# Designing a minibinder for an Asgard glutaredoxin domain

The target is a glutaredoxin domain-containing protein from the Asgard group.

Target sequence: MKFEDIKIPGEIVNIDGEKQTNDIFVLALSTCQWCNKGKKWLQENSYKYRYIDVDKVPFDDKREFKRAVSKFFNTMVRYPFLIVDGDKFYAGFNIDNWKEMFLE

Starting binder sequence: NELERELLEFDGDELESFFFRQAEVMPAEELFRLFRRIARLVLQKEKNDPDEQYRDQLYSAFERIDYELFGGKDGFDFFQ

This is the structural model for those sequences.
């Protein structure tokens, strides 16, 4: 099973950037301070990335999505949830750990 | 009970969505009792979780639910 097989239950927002080595996908909450810090840091460092604000997704759909992601990575989904190239993850925002995921 | 067990596993966003949805169909007094019970149990369960970002999100969710649905009457009781 590939990460791309998981149905994304809402709008994916694409943010362009010069650094495009990795597929950077952020599961976020629009009202979350740490999520907004992560988005800002990616933008300020010119990373191309995409995100979904899970709080804007209907309740049952986001519950199913969270369960699928948790099963795929064998971990609890906590926001922001960083997914790199569909096969690596980091739960939470930490600049050093995020940088290690992209090696950029 | 089954509902309480399920709610104890919800993150802050799921708890917000649940309580705001239930406010449309459940009597306010019954919902307030459920909220107080769940908030106490979840915060006790998670108070020692090392993930500061997760705990902040839980606290913010309960504070927002309390403010929006119950006028902020018992927010501080849950944290003491």
């Amino acid at each position: 099973m590939k990460f791309e097989d998981i149905k994304i239950p809402g709008e994916i927002v694409n943010i362009d950037g010069e650094k495009q080595t990795n597929d950077i996908f952020v599961l976020a909450l629009s009202t979350c301070q740490w999520c907004n810090k992560g988005k800002k840091w990616l933008q300020e460092n010119s990373y191309k990335y995409r995100y979904i604000d899970v709080d804007k997704v209907p309740f049952d759909d986001k519950r199913e999505f969270k369960r699928a992601v948790s099963k795929f990575f064998n971990t609890m989904v906590r926001y922001p949830f960083l997914i790199v190239d569909g096969d690596k993850f980091y739960a939470g925002f930490n600049i050093d750990n995020w940088k290690e995921m992209f090696l950029e | 009970n089954e509902l309480e067990r399920e709610l104890l596993e919800f993150d802050g966003d799921e708890l917000e969505s649940f309580f705001f949805r239930q406010a449309e169909v459940m009597p306010a007094e019954e919902l307030f009792r459920l909220f107080r019970r769940i908030a106490r149990l979840v915060l006790q369960k998670e108070k020692n979780d090392p993930d500061e970002q997760y705990r902040d999100q839980l606290y913010s969710a309960f504070e927002r639910i309390d403010y929006e649905l119950f006028g902020g009457k018992d927010g501080f009781d849950f944290f003491q």

Every structure and effect described here rests on a computed prediction, not a measurement.

## Helix 2 and the target's Phe59 and Lys62

The first variant makes G12A, S17D and N48R in the starting design, our initial reference. The binder's Ser17, in helix 2, rests against target Phe59 and hydrogen-bonds to target Lys62. Its Gly12 (helix 2) and Asn48 (helix 3) make no lasting contact with the target.

Following these mutations, the complex is predicted to be more stable, and the variant becomes the reference. Binder Asp17 lies against both target residues and forms a salt bridge with Lys62, while Ala12 and Arg48 stay out of the interface. Elsewhere in the binder, Glu14 gains contact with target Phe59, Phe18 loses it, and Glu6 and Arg21 lose their salt bridges. The new charge pair is a plausible cause, but alanine may also steady the helix, so no single mutation can take the credit.

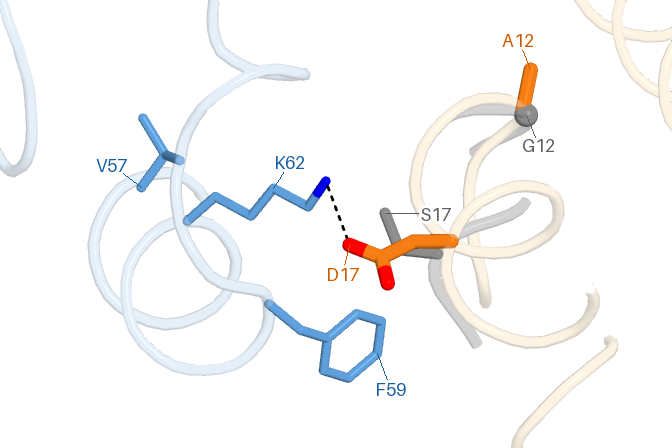
S17D and G12A, with old side chains in gray, new ones in orange, and target Val57, Phe59 and Lys62 in blue. These views use one predicted model apiece and draw its polar contacts as dashes; some don't hold up in repeat predictions, and the text doesn't count them.

Next come E14I and R21Y in helix 2, with D56E in helix 4. Binder Glu14 forms salt bridges with target Arg63 and Lys66 and, like binder Arg21, touches target Phe59. Binder Asp56 hydrogen-bonds to target Gln33 and Trp34. Placed in the reference, these mutations shift predicted binding very unfavorably and are dropped. No reliable bound arrangement emerges, so the new contacts are unknown. Isoleucine cannot form salt bridges, which may be part of the cost.

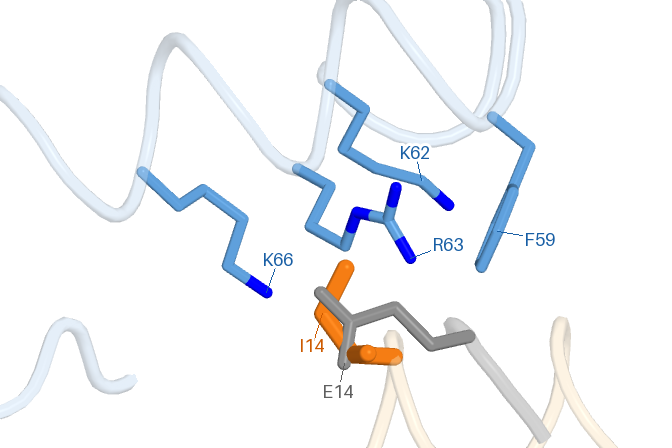
E14I beside target Phe59, Lys62, Arg63 and Lys66.

Another variant combines F10M, D13S and Y54F. Binder Phe10, in the loop before helix 2, leans on target Phe59 and Arg63. Binder Asp13, within that helix, touches target Leu29 and Asp55 and pairs with Lys62, while binder Tyr54, in helix 4, lies against target Arg78.

In predicted binding, this variant is impaired, and the reference stands. Met10 keeps target Phe59 but loses Arg63. Ser13 loses target Leu29 and offers Lys62 only a hydrogen bond, while Phe54 still meets target Arg78. A neutral hydroxyl usually attracts lysine less than a carboxylate does, which could contribute.

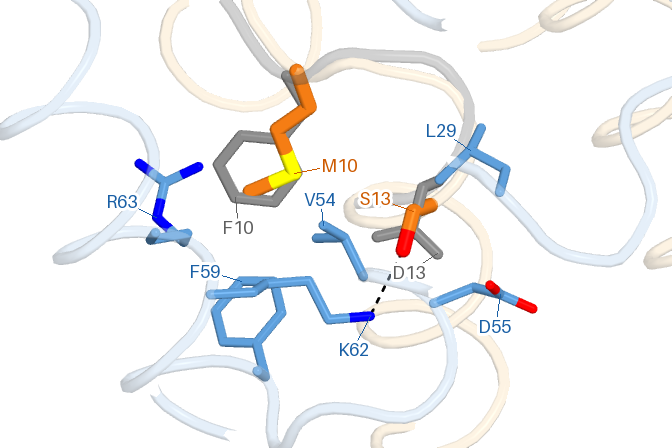
D13S and F10M with target Leu29, Asp55, Phe59, Lys62 and Arg63.

## The loop before helix 2 and its companions in the interface

D11E, Y54F and D56M alter the binder's Asp11, a loop residue paired with target Lys66, along with its contacts to target Arg78, Gln33 and Trp34. After these mutations, the modelled complex is far less stable, and they are not kept. The binder has no dependable placement. A longer acid may fit the lysine poorly, and methionine cannot reproduce aspartate's hydrogen bonds.

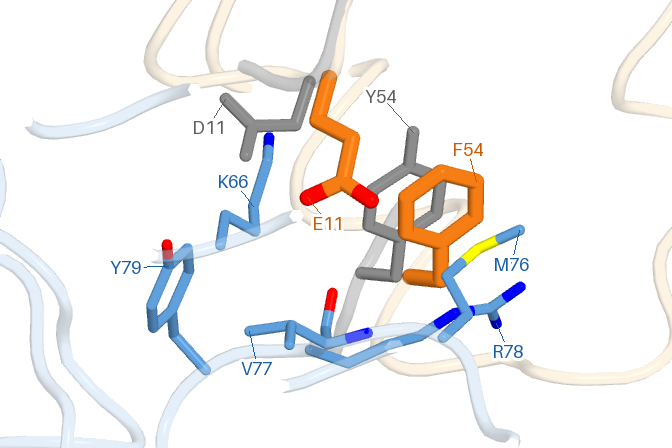
D11E and Y54F near target Lys66, Met76, Arg78 and Tyr79.

F10L and D13R replace the binder's ring against target Phe59 and Arg63 and its acid beside target Leu29 and Lys62. Introduced into the reference, the pair sharply weakens predicted binding and is set aside. How the variant would dock is unclear. Arginine would bring a positive charge next to the target's lysine, so repulsion is a reasonable suspect, though losing the ring may matter too.

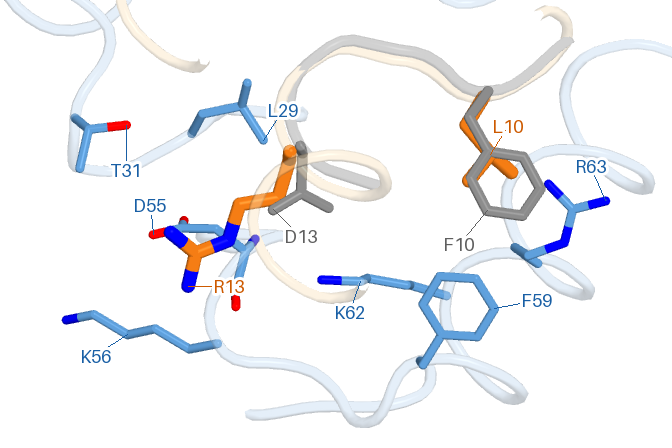
D13R and F10L, overlaid on the reference's pose, with target Leu29, Asp55, Phe59, Lys62 and Arg63.

The following variant carries D11E, R21L and Q53N. Binder Asp11 pairs with target Lys66, and binder Arg21 touches target Phe59. In helix 4, binder Gln53 nestles against target Trp34 and Phe93 and hydrogen-bonds to the Phe93 backbone. As for binding, the variant is predicted to be severely impaired, and it is discarded with its position unresolved. Asparagine is one carbon shorter than glutamine and may fall short of that backbone, although its effect is not isolated.

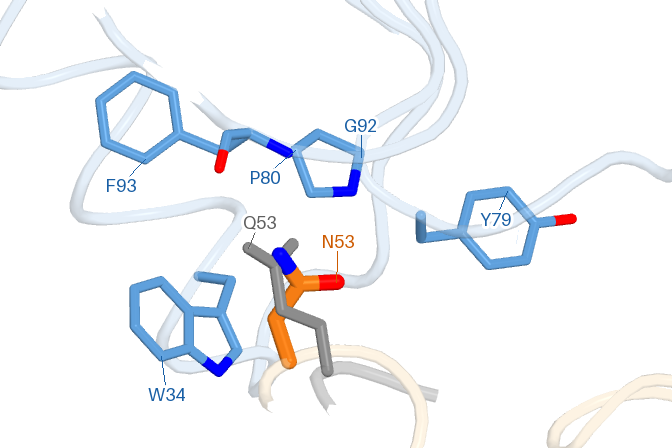
Q53N among target Trp34, Tyr79, Pro80, Gly92 and Phe93.

D11E and D56M now appear as a pair, changing the binder's salt bridge to target Lys66 and its hydrogen bonds to target Gln33 and Trp34. With both in place, the complex is expected to be much less stable, so the reference is retained. No convincing binding mode appears. The earlier loss with these mutations therefore did not require Y54F, but either or both of them could be responsible.

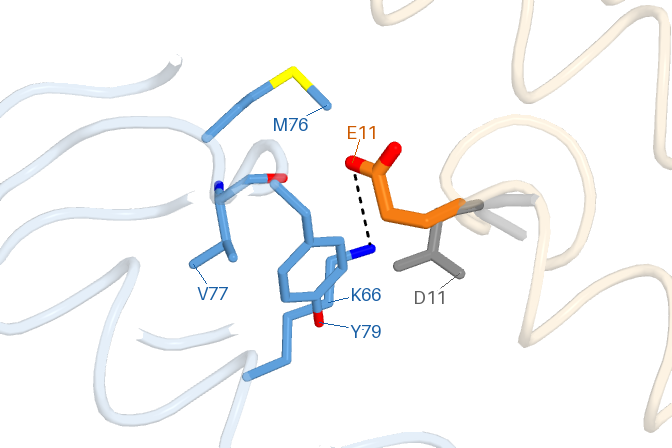
D11E with target Lys66, Met76, Val77 and Tyr79.

## The polar side chains of helices 2 and 4

D13N, Q53V and D56T change the binder's acid at target Lys62, its amide at the target Phe93 backbone, and its acid at target Gln33 and Trp34. Added to the reference, they move computed binding strongly in the unfavorable direction and are dropped. The docking is too uncertain to read contacts from. Asparagine lacks the charge, valine has no side-chain hydrogen bonding, and threonine has less reach, so both helices may lose their hold.

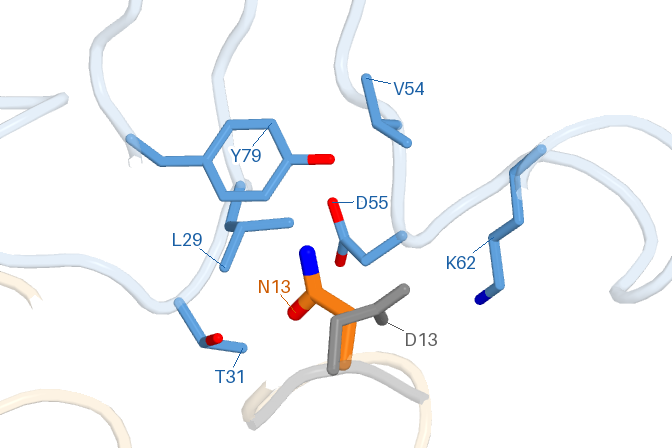
D13N, superimposed on the reference's pose, near target Leu29, Thr31, Asp55 and Lys62.

D13M and D17Y replace the helix 2 aspartates that form salt bridges with target Lys62. This variant's predicted binding is greatly impaired, and it is not carried forward. Met13 still touches target Leu29, Asp55 and Lys62, and Tyr17 touches target Phe59, but neither can form a salt bridge. Binder Asp11 and Glu14 pair with the lysine instead, while binder Arg21 loses target Phe59 and binder Asp56 loses its bond to target Gln33. Filling the space around this lysine appears to be a poor substitute for well-placed negative charge.

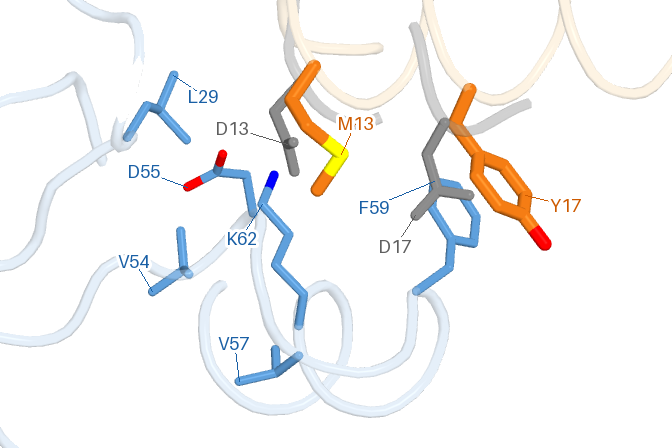
D13M and D17Y facing target Leu29, Asp55, Phe59 and Lys62.

In helix 4, Y54Q and D56E change the ring against target Arg78 and the acid bonded to target Gln33 and Trp34. Following these mutations, the predicted complex is far less stable, and the reference stays. Yet Gln54 touches and hydrogen-bonds to the target's arginine, and Glu56 keeps the old bonds while also resting on target Trp34. The contacts do not explain the loss. One possibility is that these more flexible side chains cost more to hold in place.

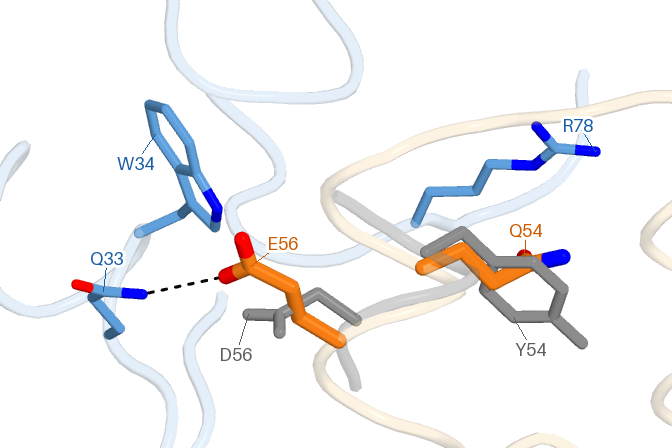
D56E and Y54Q with target Gln33, Trp34 and Arg78.

## Positions in and around the contact helices

R5E, in helix 1, and L58F, in helix 4, change binder residues with no persistent target contact. When placed in the reference, they shift predicted binding favorably, and this variant becomes the new reference. Neither Glu5 nor Phe58 settles against the target, so direct contacts offer no explanation. Phenylalanine might brace the binder's fold, or the more negative charge might suit the target's basic patch.

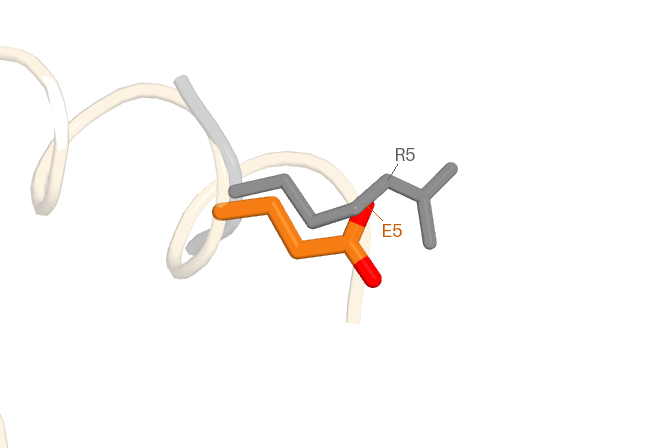
R5E, with no target residue near enough to be drawn.

F20Y, in helix 2, and V42A, in helix 3, also alter binder residues outside the contact surface. In terms of predicted binding, the variant is essentially unchanged, and it is not adopted. Neither new residue engages the target, which suggests that the interface tolerates this pair.

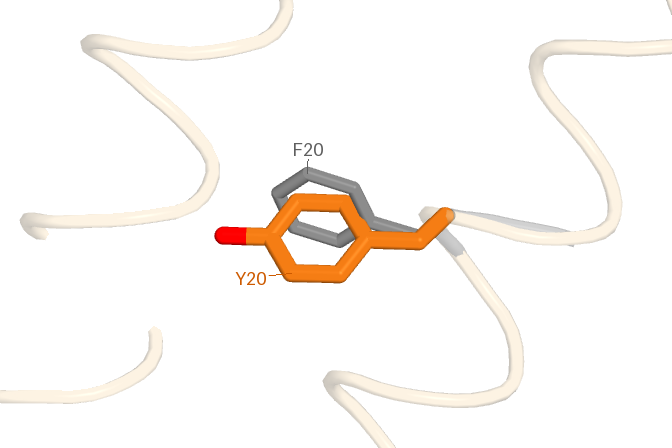
F20Y, with no target residue within drawing range.

D13S and Y54F return, now with Y67E in helix 4. Binder Asp13 touches target Leu29 and Asp55 and pairs with Lys62, binder Tyr54 meets target Arg78, and binder Tyr67 has no regular target partner. After these mutations, the complex is computed to be less stable, and they are left behind. Ser13 touches target Leu29 and hydrogen-bonds to Lys62, and binder Asp17 no longer fits closely against that lysine. Phe54 keeps target Arg78, and Glu67 finds no partner. A weaker hold on the lysine again seems a likely contributor.

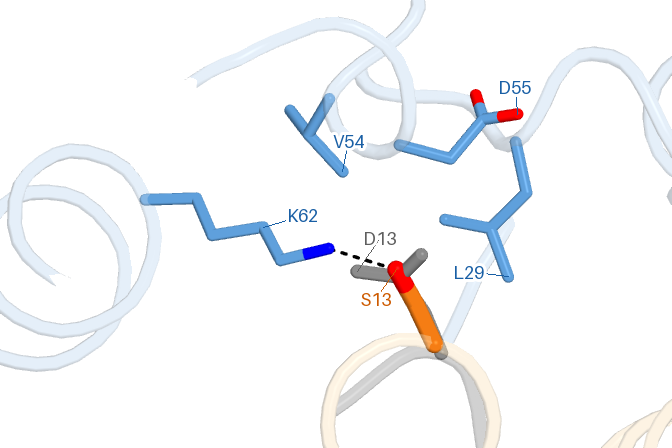
D13S beside target Leu29, Val54, Asp55 and Lys62.

L7A shortens a helix 1 side chain, and F58L restores the starting residue in helix 4. Neither binder Leu7 nor Phe58 consistently touches the target. Made in the reference, these mutations shift expected binding very unfavorably, so both residues are retained. Their replacements also stay clear of the target. Binder Asp13 gains a salt bridge to target Lys66, binder Glu14 settles against the same residue, and binder Asp17 loses its close fit with target Lys62. Smaller hydrophobic side chains may loosen the fold that positions these acids, though the contacts alone do not account for so large a loss.

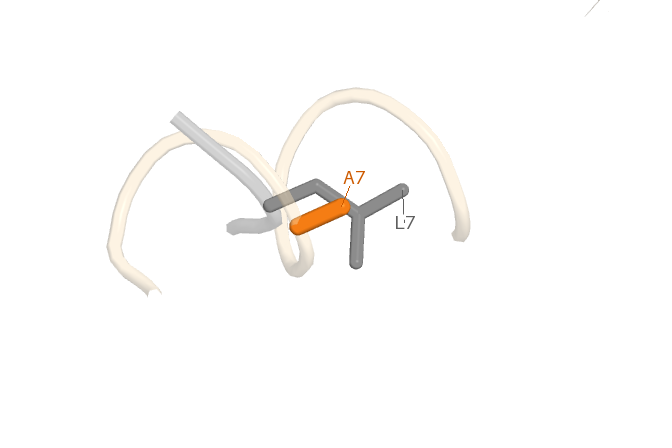
L7A, with no target residue close enough to show.

## Across the basic patch and the target's loops

The next variant carries E14Q, D56T and Q57Y. Binder Glu14 pairs with target Arg63 and Lys66, and binder Asp56 now hydrogen-bonds only to target Gln33. Binder Gln57, in helix 4, touches target Cys32 and hydrogen-bonds to the backbone of target Tyr79. Binding-wise, the variant is predicted to be heavily impaired, and it is dropped. It yields no trustworthy docked structure. Neutralizing the glutamate removes its salt bridges, and a bulky tyrosine may not fit where glutamine reaches the backbone.

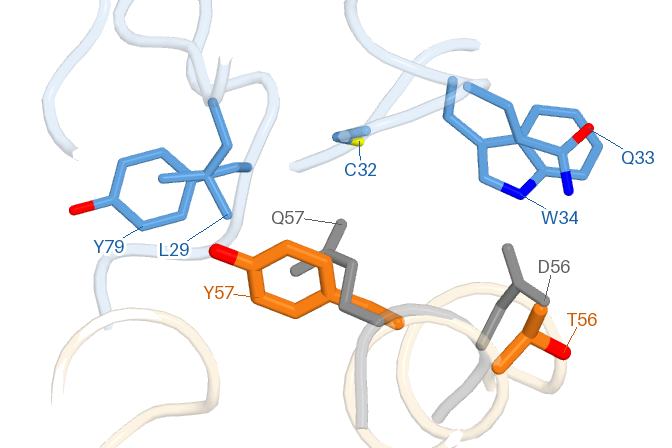
Q57Y and D56T, laid over the reference's pose, with target Cys32, Gln33, Trp34 and Tyr79.

D11V, D13W and D51E each change a binder aspartate. Asp11 pairs with target Lys66, Asp13 with target Lys62, and Asp51, in the loop before helix 4, with target Arg78. Following these mutations, the modelled complex is much less stable, and the reference holds. The binder's placement is uncertain. Valine and tryptophan would deprive the lysines of charged partners, which could be enough whatever the longer acid does.

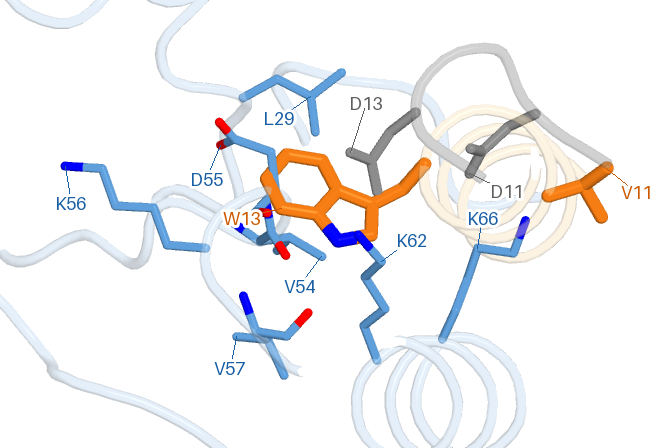
D13W and D11V, overlaid on the reference's pose, near target Leu29, Asp55, Lys62 and Lys66.

F10M, D17E and Q53E come together next. Binder Phe10 lies on target Phe59 and Arg63, and binder Asp17 pairs with target Lys62. Binder Gln53 touches target Trp34, Gly92 and Phe93, bonding to the Phe93 backbone. In the reference, these mutations shift predicted binding steeply downward and are not kept. No clear bound geometry results. Glutamate may be too long at position 17, and at position 53 it cannot donate a side-chain hydrogen bond as glutamine can.

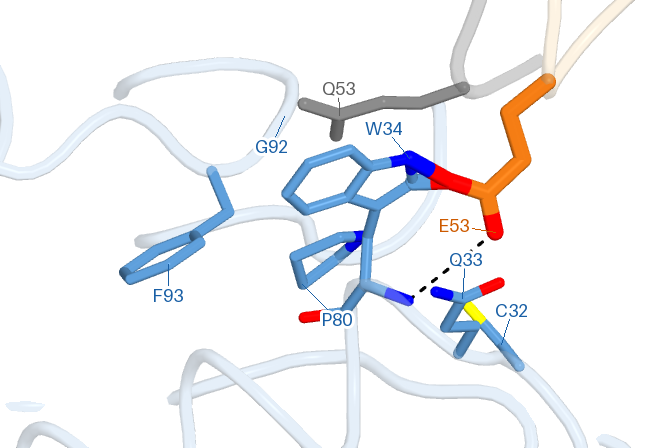
Q53E among target Cys32, Gln33, Trp34, Gly92 and Phe93.

D13S and Y54F are now tried without a third mutation, again changing the binder's salt bridge to target Lys62 and its ring against target Arg78. For predicted binding, this variant is severely impaired, and it is set aside. As before, Ser13 touches target Leu29 and hydrogen-bonds to Lys62, Phe54 stays on target Arg78, and binder Asp17 loses its snug contact with the lysine. The loss is larger than with Y67E included, a difference the contacts do not explain. Perhaps that glutamate partly makes up for the missing negative charge.

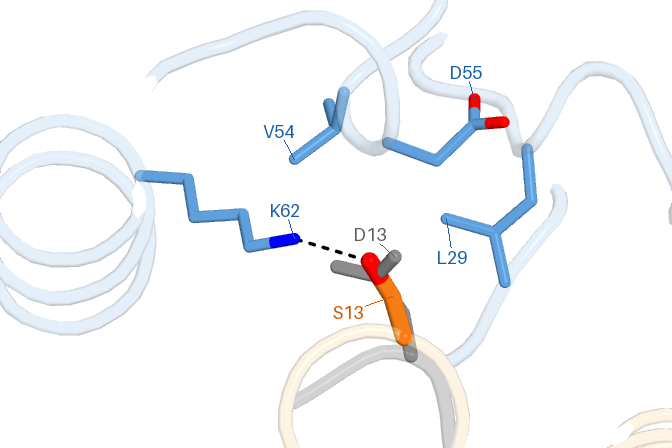
D13S with target Leu29, Val54, Asp55 and Lys62.

D13I, D17W and Q53K replace the binder's aspartates at target Lys62 and its glutamine at target Trp34 and Phe93. With these mutations, the complex is predicted to be far less stable, and the reference remains. The variant cannot be placed on the target with any assurance. Bulky uncharged residues probably serve the target's lysine poorly, as with D13M and D17Y, and the binder's new lysine may also disrupt the backbone hydrogen bond.

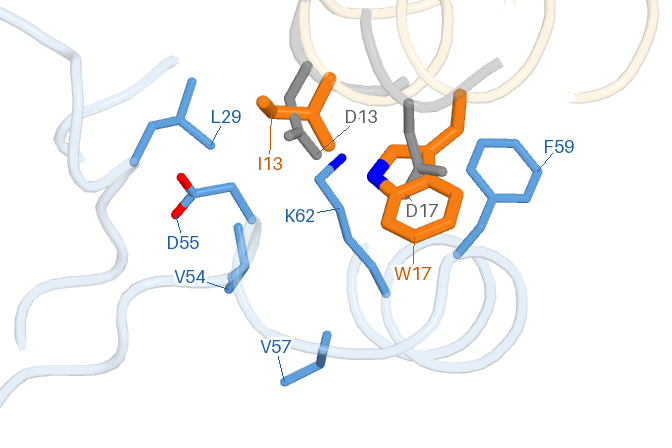
D13I and D17W facing target Leu29, Asp55, Phe59 and Lys62.

## The interface as a whole

The best design carries R5E, G12A, S17D, N48R and L58F. It is predicted to bind better than the starting design, and its interface is modelled with confidence.

Final binder sequence: NELEEELLEFDADELEDFFFRQAEVMPAEELFRLFRRIARLVLQKEKRDPDEQYRDQFYSAFERIDYELFGGKDGFDFFQ

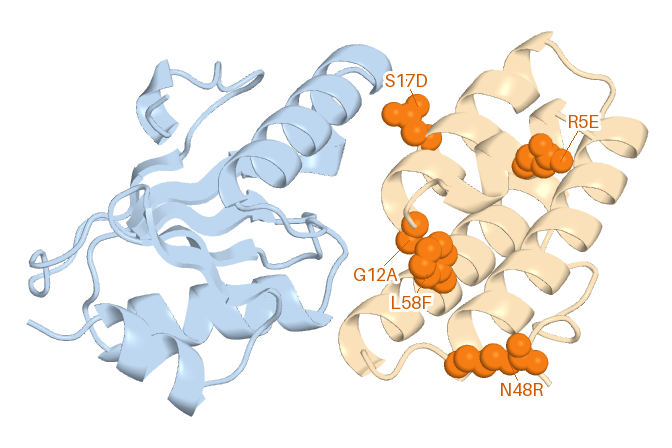
The whole final complex, with the target in pale blue, the binder in pale orange, and side chains that differ from the start as orange spheres.

The predictions favor an acidic binder surface facing the target's basic residues. Binder Asp13 and Asp17 pair with target Lys62, binder Glu14 with target Arg63 and Lys66, and binder Asp11 with target Lys66. Binder Asp49 and Asp51 do the same for target Arg78. Aromatic rings accompany these charges, with binder Phe10 on target Phe59 and Arg63, and binder Tyr54 on target Arg78.

Along helix 4, they favor polar side chains of suitable reach. Binder Gln53 and Gln57 hydrogen-bond to the target backbone at Phe93 and Tyr79, and binder Asp56 to target Gln33. Binder Arg64 bonds to target Thr31, although it, like binder Asp49, is never varied. Away from the contacts, the predictions favor keeping the binder's Leu7 and Phe58 together.

The predictions disfavor variants that remove the helix 2 acids or replace the helix 4 contact residues. Even lengthening an interface aspartate to glutamate appears only in variants with much poorer predicted binding. Because the mutations come in groups, these preferences are inferences, and the most consistently supported is to keep a short, negatively charged side chain at binder position 13, facing target Lys62.